Mutating an antibody Fv against a winged helix-turn-helix protein from Eubacteriales

Target sequence: MLNNNDYIILSSVRDKDNNLGLCKARGMTIDSLVDKSKLSTSTVRRSIKKLLDREFIDYGVRQINKNTFYVTEKGLMELKSVSKIIKIKGDNL

Starting Fv: VH: QVQLQQPGAEVVKPGASVRLSCKASGYTFTSFWINWVKQRPGQGLEWIGNIYPGDGNTNHNEKFKSKATLTADTSSSTAYMQLSSLTSDDSAVYYCARSLLVLTPFDYWGQGTTLTVSS VL: DVQMTQSPASLSVSVGETVTITCRASENVLEFVAWYQQKQGKSPQLLVYAADNLAAGVPSRFSGSGSGTQYSLKINSLQSEDFGSYYCQHMFLIPLTFGSGTKLEIK

Structure prediction before any mutation:
């Protein structure tokens, strides 16, 4: 199941121009994701596994022996749906 | 219904520490984040950090990382923020506010605690 | 950190006028934007979430809009109870940064 850290990491996947990383060629390394999300390396690695399994991110073009990751359309749709949840389901405003 | 209750005022001396409280009622305390926000007199809002009482996880604005310690007591449904090494710059109103997830808006706010750091 | 550049800093208007407050994010925040109203001496209250959704109980004269880096709050037919301060906030990345605020005053 995705937790709050998984969503912080998903929202952190950006390209070098700080746009959302929807482009395979402009993916981020784990080190860059750690820096952007301000979460621990171990947390980021666990979240990357979950996000890959759900196809919310995928592998991008490698950067000199380092994997990169980008946000898929499915991942973007998941982020947009979360922005609209302000109560526990069934406890509407 | 949903309420976040904060003391109205605290007066403390420079160099001391203070622990500000935020007592929650009307909802499941362990299922929502509690965010802390600073507002200096006549100034805007600054996000300090948050805590998830369900597991104790926290996030901080790096600016406040060494200043503020966030905790929660699930038995009393109370979130706490301890501010250390107080200076006049810490004099402000401090709000607590609830959010469902870390990336969601603050739907309920406490009334705020006015902290005065005075010799 | 994502910066939220809010304008104008203050605005002097009459009841019945329409106002627009803007907020520019330094990077795409994917509509994770809220607007808050703070009346003098009170805590902030949520008006708009997810850029364009009105919170419960908020009058329909308020509306939010925007995407990417550009966001706006519009108040149609301003009422006397609408004077106070308004803040945008993004909640897309840590830290969850607020705009600098807009004071809305009676002309």
């Amino acid at each position: 199941m995705l937790n709050n850290n998984d969503y912080i990491i998903l929202s952190s996947v950006r390209d070098k121009d700080n746009n959302l990383g929807l482009c395979k060629a402009r993916g981020m390394t784990i080190d860059s994701l750690v820096d952007k999300s301000k979460l621990s390396t171990s947390t980021v690695r666990r979240s990357i596994k979950k996000l890959l399994d759900r196809e919310f991110i995928d592998y991008g073009v490698r950067q000199i022996n380092k994997n990169t990751f980008y946000v898929t359309e499915k991942g973007l749709m998941e982020l947009k749906s979360v922005s609209k949840i302000i109560k526990i389901k069934g406890d509407n405003l | 219904q949903v309420q976040l209750q904060q003391p109205g005022a605290e007066v403390v001396k420079p160099g001391a520490s203070v622990r500000l409280s935020c007592k929650a009622s009307g909802y499941t305390f362990t299922s929502f984040w509690i965010n802390w926000v600073k507002q200096r007199p006549g100034q805007g809002l600054e996000w300090i950090g948050n805590i998830y009482p369900g597991d104790g996880n926290t996030n901080h604005n790096e600016k406040f990382k060494s200043k503020a310690t966030l905790t929660a007591d699930t038995s009393s449904s109370t979130a706490y923020m301890q501010l250390s090494s107080l200076t006049s710059d810490d004099s402000a109103v401090y709000y607590c506010a609830r959010s469902l997830l870390v990336l969601t808006p603050f739907d309920y706010w406490g009334q705020g605690t006015t902290l005065t750091v005075s010799s | 950190d994502v910066q939220m550049t809010q304008s104008p800093a203050s605005l002097s208007v009459s009841v019945g006028e329409t106002v627009t407050i803007t907020c520019r994010a330094s990077e795409n925040v994917l509509e994770f934007v809220a607007w808050y109203q703070q009346k003098q001496g009170k805590s902030p209250q949520l008006l708009v979430y997810a850029a364009d959704n009105l919170a419960a109980g908020v009058p329909s004269r308020f509306s939010g809009s925007g995407s990417g880096t550009q966001y706006s709050l519009k108040i149609n037919s301003l009422q006397s109870e609408d004077f106070g301060s308004y803040y945008c906030q993004h909640m897309f990345l840590i830290p969850l940064t607020f705009g600098s605020g807009t004071k809305l005053e009676i002309k």

The target is a winged helix-turn-helix domain-containing protein from Eubacteriales, and this sequence may be just one domain of it. The site takes in helical residues between Asn4 and Ser12, loop residues such as Arg14 and Leu20, helical Lys36, a helix running through Leu76 to Lys84, and the tail from Ile85 to Asn92. Every structure and binding effect described here is computed, and none is measured.

Heavy and light chain residues carry the prefixes H: and L:, and target residues have none. Numbering is sequential along each chain. Each design is built on the best one so far, called the reference, and compared with it. The first reference is the starting Fv, which the modelling cannot place reliably on the target.

1. L:Phe32→Asn and L:Ala50→Met give a lower predicted affinity. CDR-L1 trades an aromatic ring for a short amide, while CDR-L2 gains a long, flexible side chain. The pose is uncertain before and after, so no contact explains the drop, and both mutations are discarded.

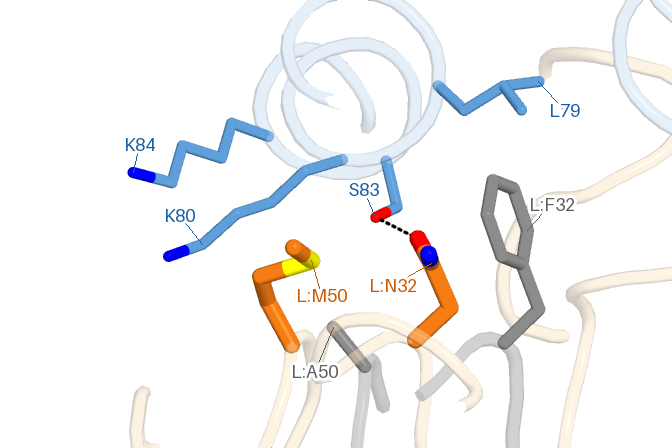
L:Phe32→Asn and L:Ala50→Met are shown with Leu79, Lys80, Ser83 and Lys84, with old side chains gray, new ones orange and target residues blue. The close-ups each come from a single predicted structure, whose polar contacts are dashed; the text follows the consensus of the predictions, so the two can differ.

2. With H:Leu101→Asp and L:Phe92→Glu, predicted affinity is lower. CDR-H3 and CDR-L3 each exchange a hydrophobic side chain for an acid. Carboxylates are costly to bury without a partner, but with no dependable pose that explanation is a guess.

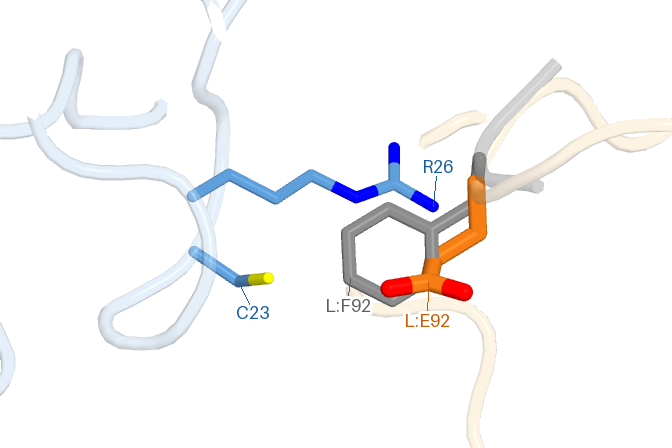
L:Phe92→Glu is shown with Cys23 and Arg26, the old binder overlaid on the new pose.

3. H:Leu103→Tyr lowers predicted affinity. As a single mutation, it shows that this CDR-H3 position fares worse with a large phenol ring than with leucine in the starting Fv. The binder still has no settled placement to show why.

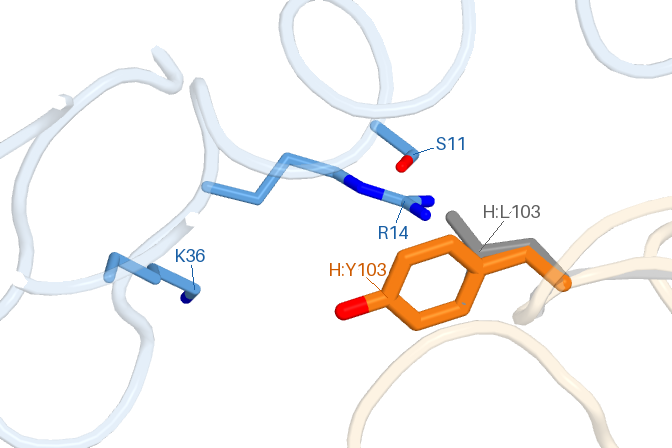
H:Leu103→Tyr appears with Ser11, Arg14 and Lys36, the old binder superimposed on the new pose.

4. L:Phe92→Met leaves predicted affinity about the same. Contacts can now be read, however: the methionine rests against Ser11, and its backbone hydrogen-bonds to that residue. A flexible hydrophobic side chain seems tolerated in this part of CDR-L3, but it offers no clear gain and is not kept.

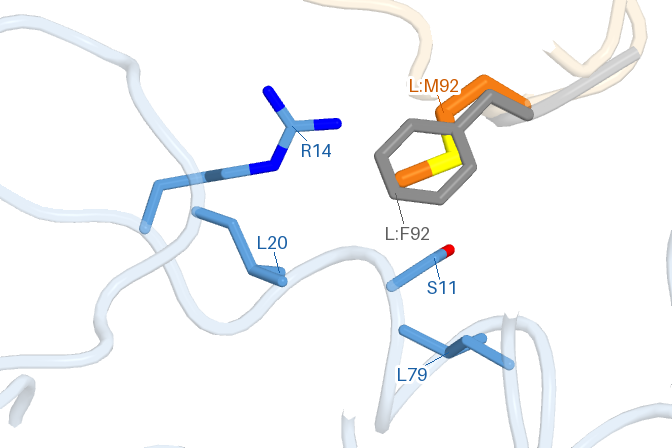
L:Phe92→Met is drawn with Ser11, Arg14, Leu20 and Leu79.

5. Pairing H:Leu103→Tyr with L:Asn28→Arg yields a lower predicted affinity. The added positive charge in CDR-L1 does not rescue the tyrosine from design 3. Since the pose remains unresolved, the arginine's own effect is unknown.

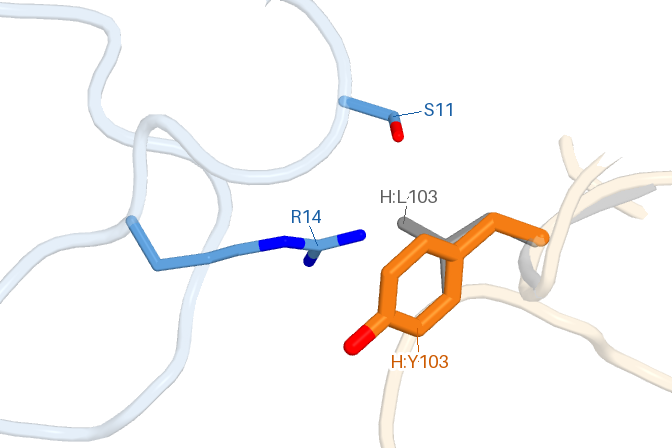
H:Leu103→Tyr is shown with Ser11 and Arg14, the old binder overlaid on the new pose.

6. For H:Asn59→Pro with H:Pro105→Ile, predicted affinity is lower. CDR-H2 gains a proline and CDR-H3 loses one. Proline restricts the backbone, so either mutation could reshape its loop, though there are no trustworthy contacts to check this against.

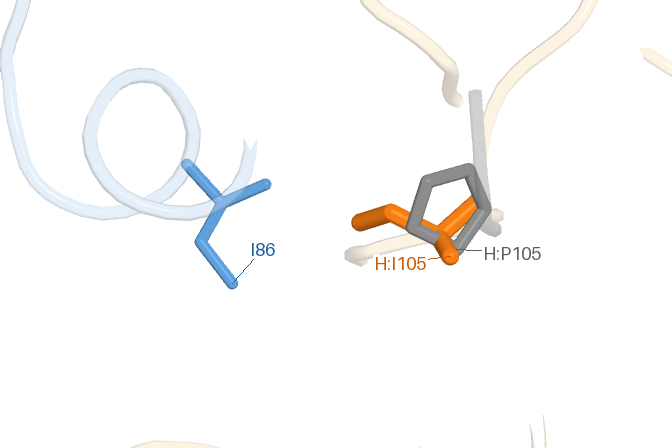
H:Pro105→Ile is drawn with Ile86, the old binder superimposed on the new pose.

7. L:Glu27→Ser and L:Leu30→Val take predicted affinity lower. Both shorten CDR-L1 side chains, and the first also removes a negative charge. That might cost reach or attraction to a target rich in lysine, but the modelled placement is too uncertain to say.

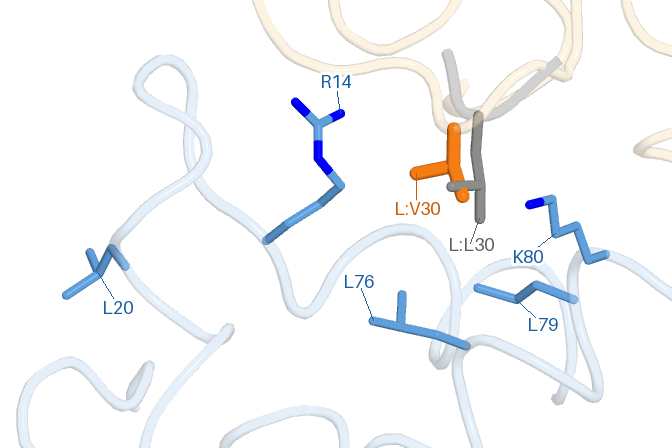
L:Leu30→Val appears with Arg14, Leu20, Leu76, Leu79 and Lys80.

8. Predicted affinity is lower with H:Asn57→Gln and H:Val102→Lys. One lengthens an amide in CDR-H2, and the other replaces a compact hydrophobic side chain in CDR-H3 with a long, charged one. The second is the more drastic change, but no reliable pose emerges to separate their effects.

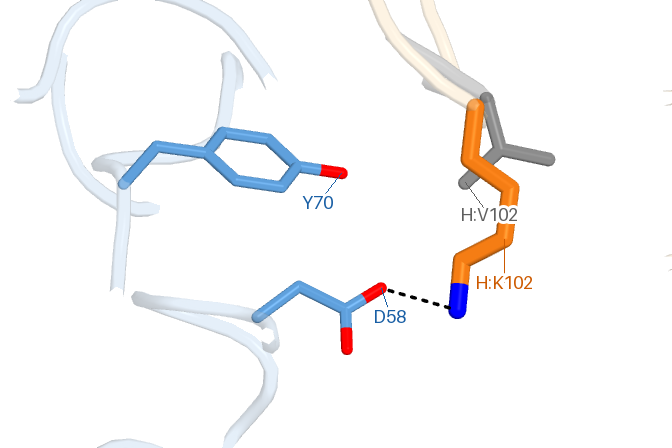
H:Val102→Lys is shown with Asp58 and Tyr70, the old binder overlaid on the new pose.

9. H:Asn59→Thr with H:Leu100→Pro makes little difference to predicted affinity. The proline lies against Ile86, so CDR-H3 meets a hydrophobic part of the tail, while the threonine finds no lasting partner. Neither is carried forward.

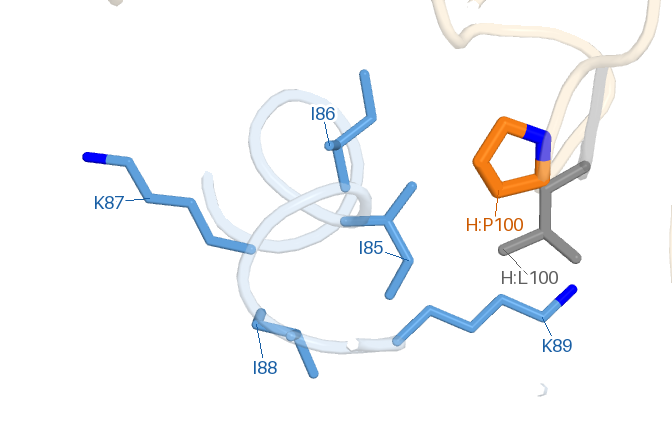
H:Leu100→Pro is drawn with the tail from Ile85 to Lys89.

10. The combination of L:Leu30→Met and L:Tyr49→Pro has a lower predicted affinity. The methionine is a fairly conservative swap, whereas the proline removes both an aromatic ring and a backbone NH from the framework just before CDR-L2. That makes the proline the likelier cause, although the pose is too doubtful to confirm it. The starting Fv remains the reference.

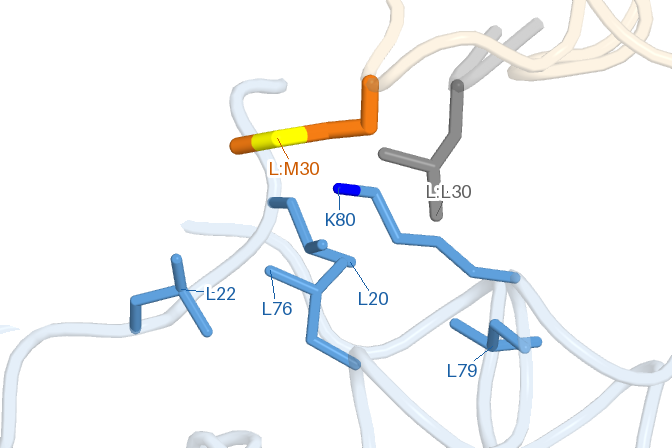
L:Leu30→Met appears with Leu20, Leu22, Leu76, Leu79 and Lys80.

11. With H:Phe32→Tyr and L:Phe32→Gln, predicted affinity is higher, and this design becomes the reference. Where no contacts could be assigned before, H:Tyr32 in CDR-H1 now sits against Lys87, Ile88 and Asp91, with hydrogen bonds to Asp91 and to the backbone of Ile88. L:Gln32 lies against Ser83 on the neighbouring helix.

Tyrosine keeps the ring of phenylalanine and adds a hydroxyl, which plausibly suits a tail that offers both greasy surface and polar partners. Glutamine likewise seems a reasonable neighbour for a serine. The two mutations arrive together, so the gain belongs to the pair.

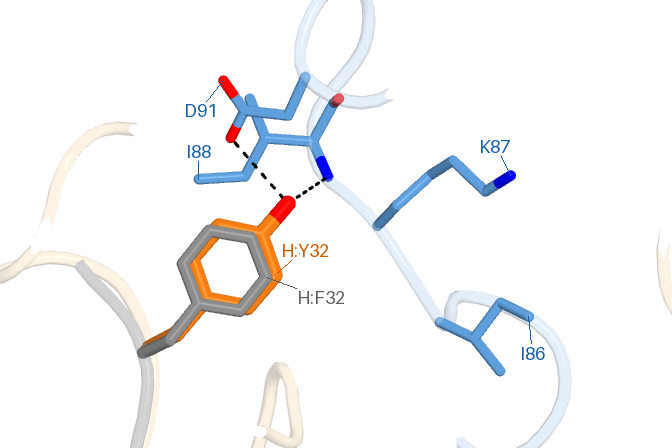
H:Phe32→Tyr is shown with Ile86, Lys87, Ile88 and Asp91.

12. H:Leu103→Ile and L:Asn53→Phe leave predicted affinity essentially unchanged. H:Leu103 touches Ile8, whereas the isoleucine meets Tyr7 and Val82. In CDR-L2, the asparagine only grazes Lys84, and the phenylalanine packs against it. H:Leu101 also reaches Tyr7, and H:Thr104 reaches Ser83. These extra contacts bring no net benefit, so the reference stays.

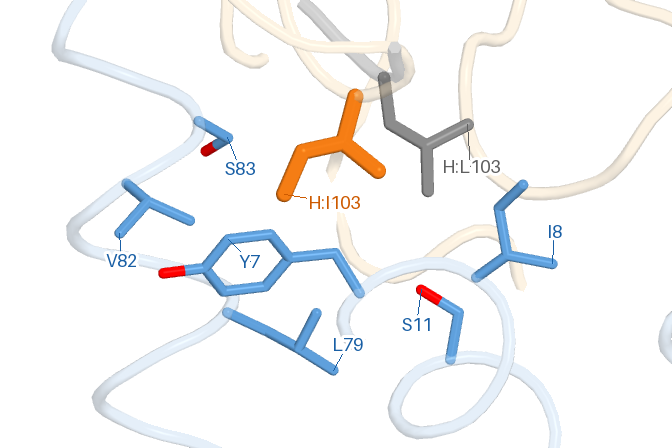
H:Leu103→Ile is drawn with Tyr7, Ile8, Ser11, Leu79, Val82 and Ser83.

13. H:Asp107→Arg results in a lower predicted affinity. The aspartate, at the base of CDR-H3, only brushes Ile86 and Lys87, yet with arginine there the pose becomes unreliable. A positive charge near Lys87 may be repelled, or the aspartate may help hold the loop in shape. Either way, a residue with little direct contact can matter.

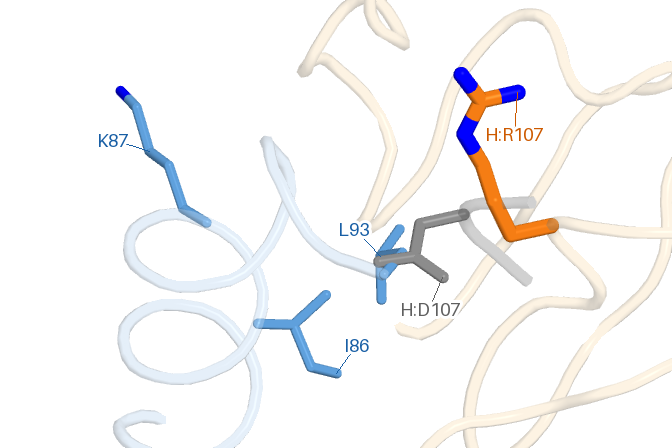
H:Asp107→Arg appears with the target's Ile86, Lys87 and Leu93.

14. Predicted affinity is higher with L:Phe92→Ile, which is kept in the new reference. The phenylalanine packs against Ser11 and Arg14 and makes a backbone hydrogen bond to Ser11, while the isoleucine shows only the packing on Ser11. Nearby, L:Gln32 goes from leaning on Ser83 to hydrogen-bonding with it, and L:Leu93 shifts from Ser11 to Lys36.

This mutation earns the credit alone, although its own contacts shrink. A compact, branched side chain may let the light chain loops settle better. Methionine brought no such gain in the starting Fv, so simply removing the ring may not be enough.

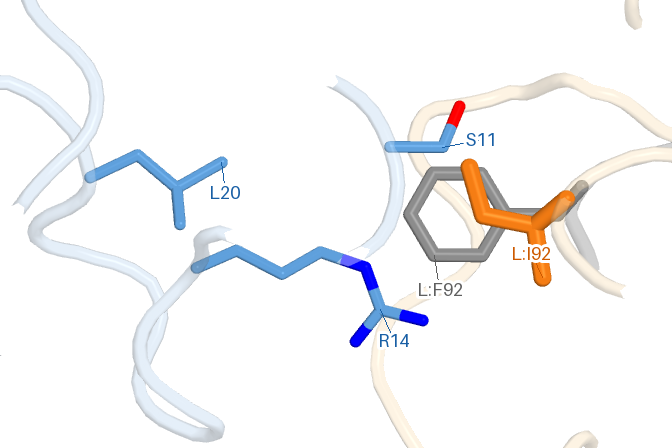
L:Phe92→Ile is shown with Ser11, Arg14 and Leu20.

15. H:Trp33→Leu with L:Asn53→Phe gives a far higher predicted affinity, and both enter the reference. The leucine in CDR-H1 touches Asn4, just as the tryptophan does. L:Phe53 again turns a glancing contact with Lys84 into real packing, as a ring can do along the hydrocarbon part of a lysine. H:Leu103 moves from Ile8 to Tyr7, H:Leu101 joins it there, and framework H:Val2 reaches Asn92.

Removing the bulky indole may give CDR-H3 room to settle against Tyr7. L:Phe53 brought no net gain in design 12, which points toward H:Leu33, but its companion mutation and background differ there, so the credit cannot be cleanly divided.

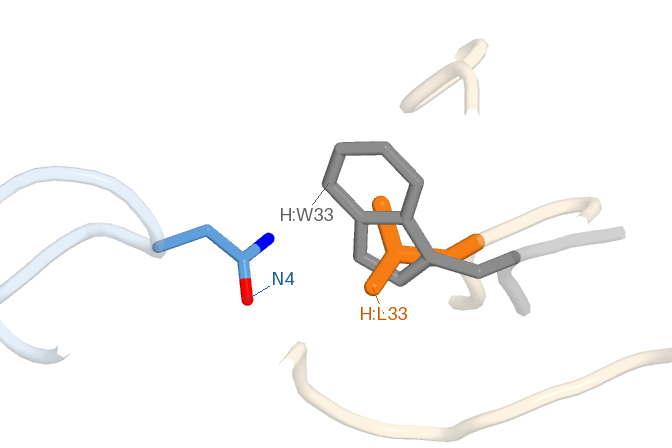
H:Trp33→Leu is drawn with Asn4.

16. For H:Leu103→Lys and L:Tyr49→Leu, predicted affinity is far lower. The lysine keeps the contact with Tyr7, adds Val82 and hydrogen-bonds to Ser11. L:Leu49 still touches Lys84 but loses the tyrosine's contact with Ile86. L:Ala50 picks up Lys84 as L:Phe53 lets go of it, and Asn92 loses both its packing with H:Val2 and a hydrogen bond from H:Arg98.

One new hydrogen bond may not repay putting a charge in hydrophobic surroundings, and the smaller framework residue may loosen the hold on the tail. Either or both could cause the loss.

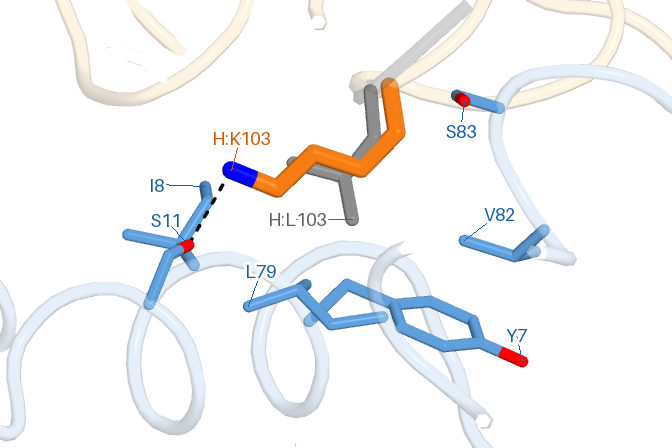
H:Leu103→Lys appears with Tyr7, Ile8, Ser11, Leu79, Val82 and Ser83.

17. H:Leu33→Trp together with H:Asn57→Asp sends predicted affinity far lower. The restored tryptophan still touches Asn4, and the aspartate loses the asparagine's faint contact with Asn5. H:Leu101 and H:Leu103 both leave Tyr7, H:Leu103 returns to Ile8, and L:Ile94 loses its contact with Ile8.

This reverses the CDR-H3 shift of design 15 even though L:Phe53 is still present. It supports the idea that tryptophan interferes with packing on this helix, though the new acid may contribute too.

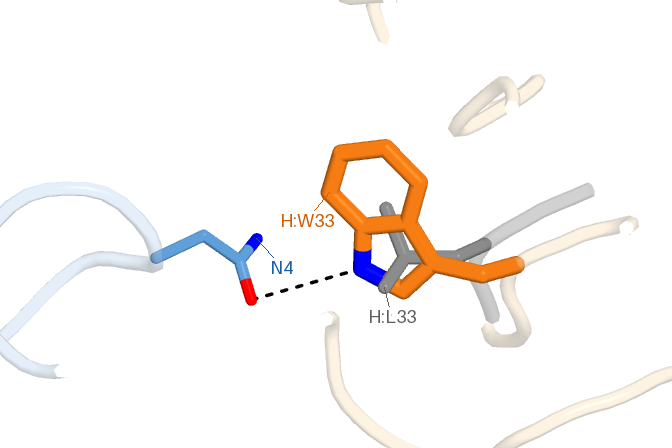
H:Leu33→Trp is shown with Asn4.

18. L:Leu30→Tyr, L:Met91→Leu and L:Ile94→Leu produce a higher predicted affinity, making this design the reference. The tyrosine keeps the leucine's contact with Leu76 and extends to Leu20. Position L:91 has no steady target contact with either side chain, and L:94 touches Ile8 with both. L:Ala50 gains Lys84, and L:Leu93 gains Ser11 and Arg14. In exchange, H:Leu33 leaves Asn4, H:Leu103 leaves Tyr7, and L:Asp1 loses a salt bridge with Lys38.

A ring that spans two target leucines is an appealing explanation, but none of the three mutations is tested alone.

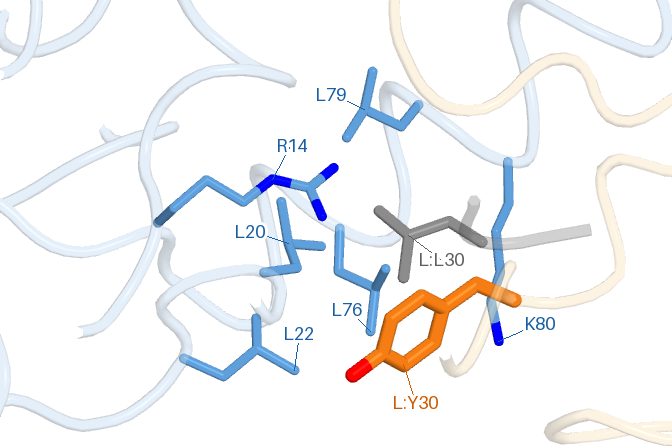
L:Leu30→Tyr is drawn with Arg14, Leu20, Leu22, Leu76, Leu79 and Lys80.

Design 18 is the best overall, with a confidently modelled interface and a far higher predicted affinity than the starting Fv. It carries H:Phe32→Tyr, H:Trp33→Leu, L:Leu30→Tyr, L:Phe32→Gln, L:Asn53→Phe, L:Met91→Leu, L:Phe92→Ile and L:Ile94→Leu.

Final Fv: VH: QVQLQQPGAEVVKPGASVRLSCKASGYTFTSYLINWVKQRPGQGLEWIGNIYPGDGNTNHNEKFKSKATLTADTSSSTAYMQLSSLTSDDSAVYYCARSLLVLTPFDYWGQGTTLTVSS VL: DVQMTQSPASLSVSVGETVTITCRASENVYEQVAWYQQKQGKSPQLLVYAADFLAAGVPSRFSGSGSGTQYSLKINSLQSEDFGSYYCQHLILLPLTFGSGTKLEIK

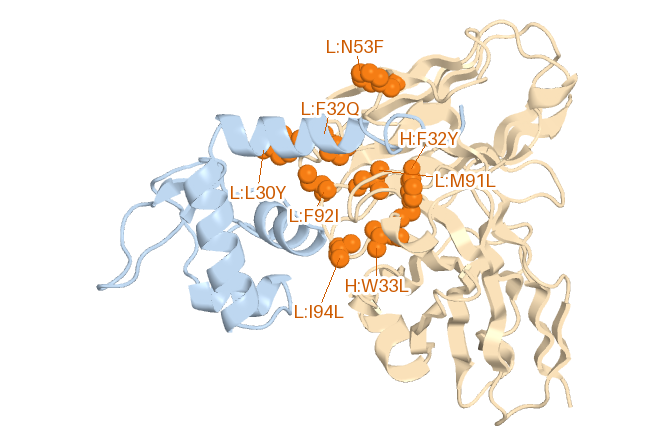
The whole final complex is shown with the target pale blue, the binder pale orange and the side chains that differ from the start as orange spheres.

So what does this target want? The predictions favor broad hydrophobic coverage with a few well-placed polar groups. On the tail, that means a ring able to hydrogen-bond at H:32, where tyrosine meets Ile88 and Asp91. Beside it, H:Leu100 lies along Ile85 to Ile88, H:Pro105 covers Ile86 and H:Val2 touches Asn92. Around Lys84, they favor aromatics at L:49 and L:53, with L:Ala50 alongside.

The helix near the N-terminus is covered by aliphatic side chains: H:Leu101 on Tyr7, H:Val102 and L:Leu94 on Ile8, and L:Leu93 along Ser11, Ser12, Arg14 and Lys36. Backbone hydrogen bonds join H:Val102 to Asn4 and L:Ile92 to Ser11, and isoleucine is preferred to phenylalanine at L:92. CDR-L1 supplies a ring at L:30 for Leu20 and Leu76, an amide at L:32 for Ser83, and salt bridges from L:Glu27 to Arg14 and from L:Glu31 to Lys80.

The predictions argue most directly against arginine at H:107 and, in the starting Fv, tyrosine at H:103. With less certainty, because these come from paired mutations, they also disfavor tryptophan at H:33, charges at H:101 to H:103, and giving up the ring at L:49.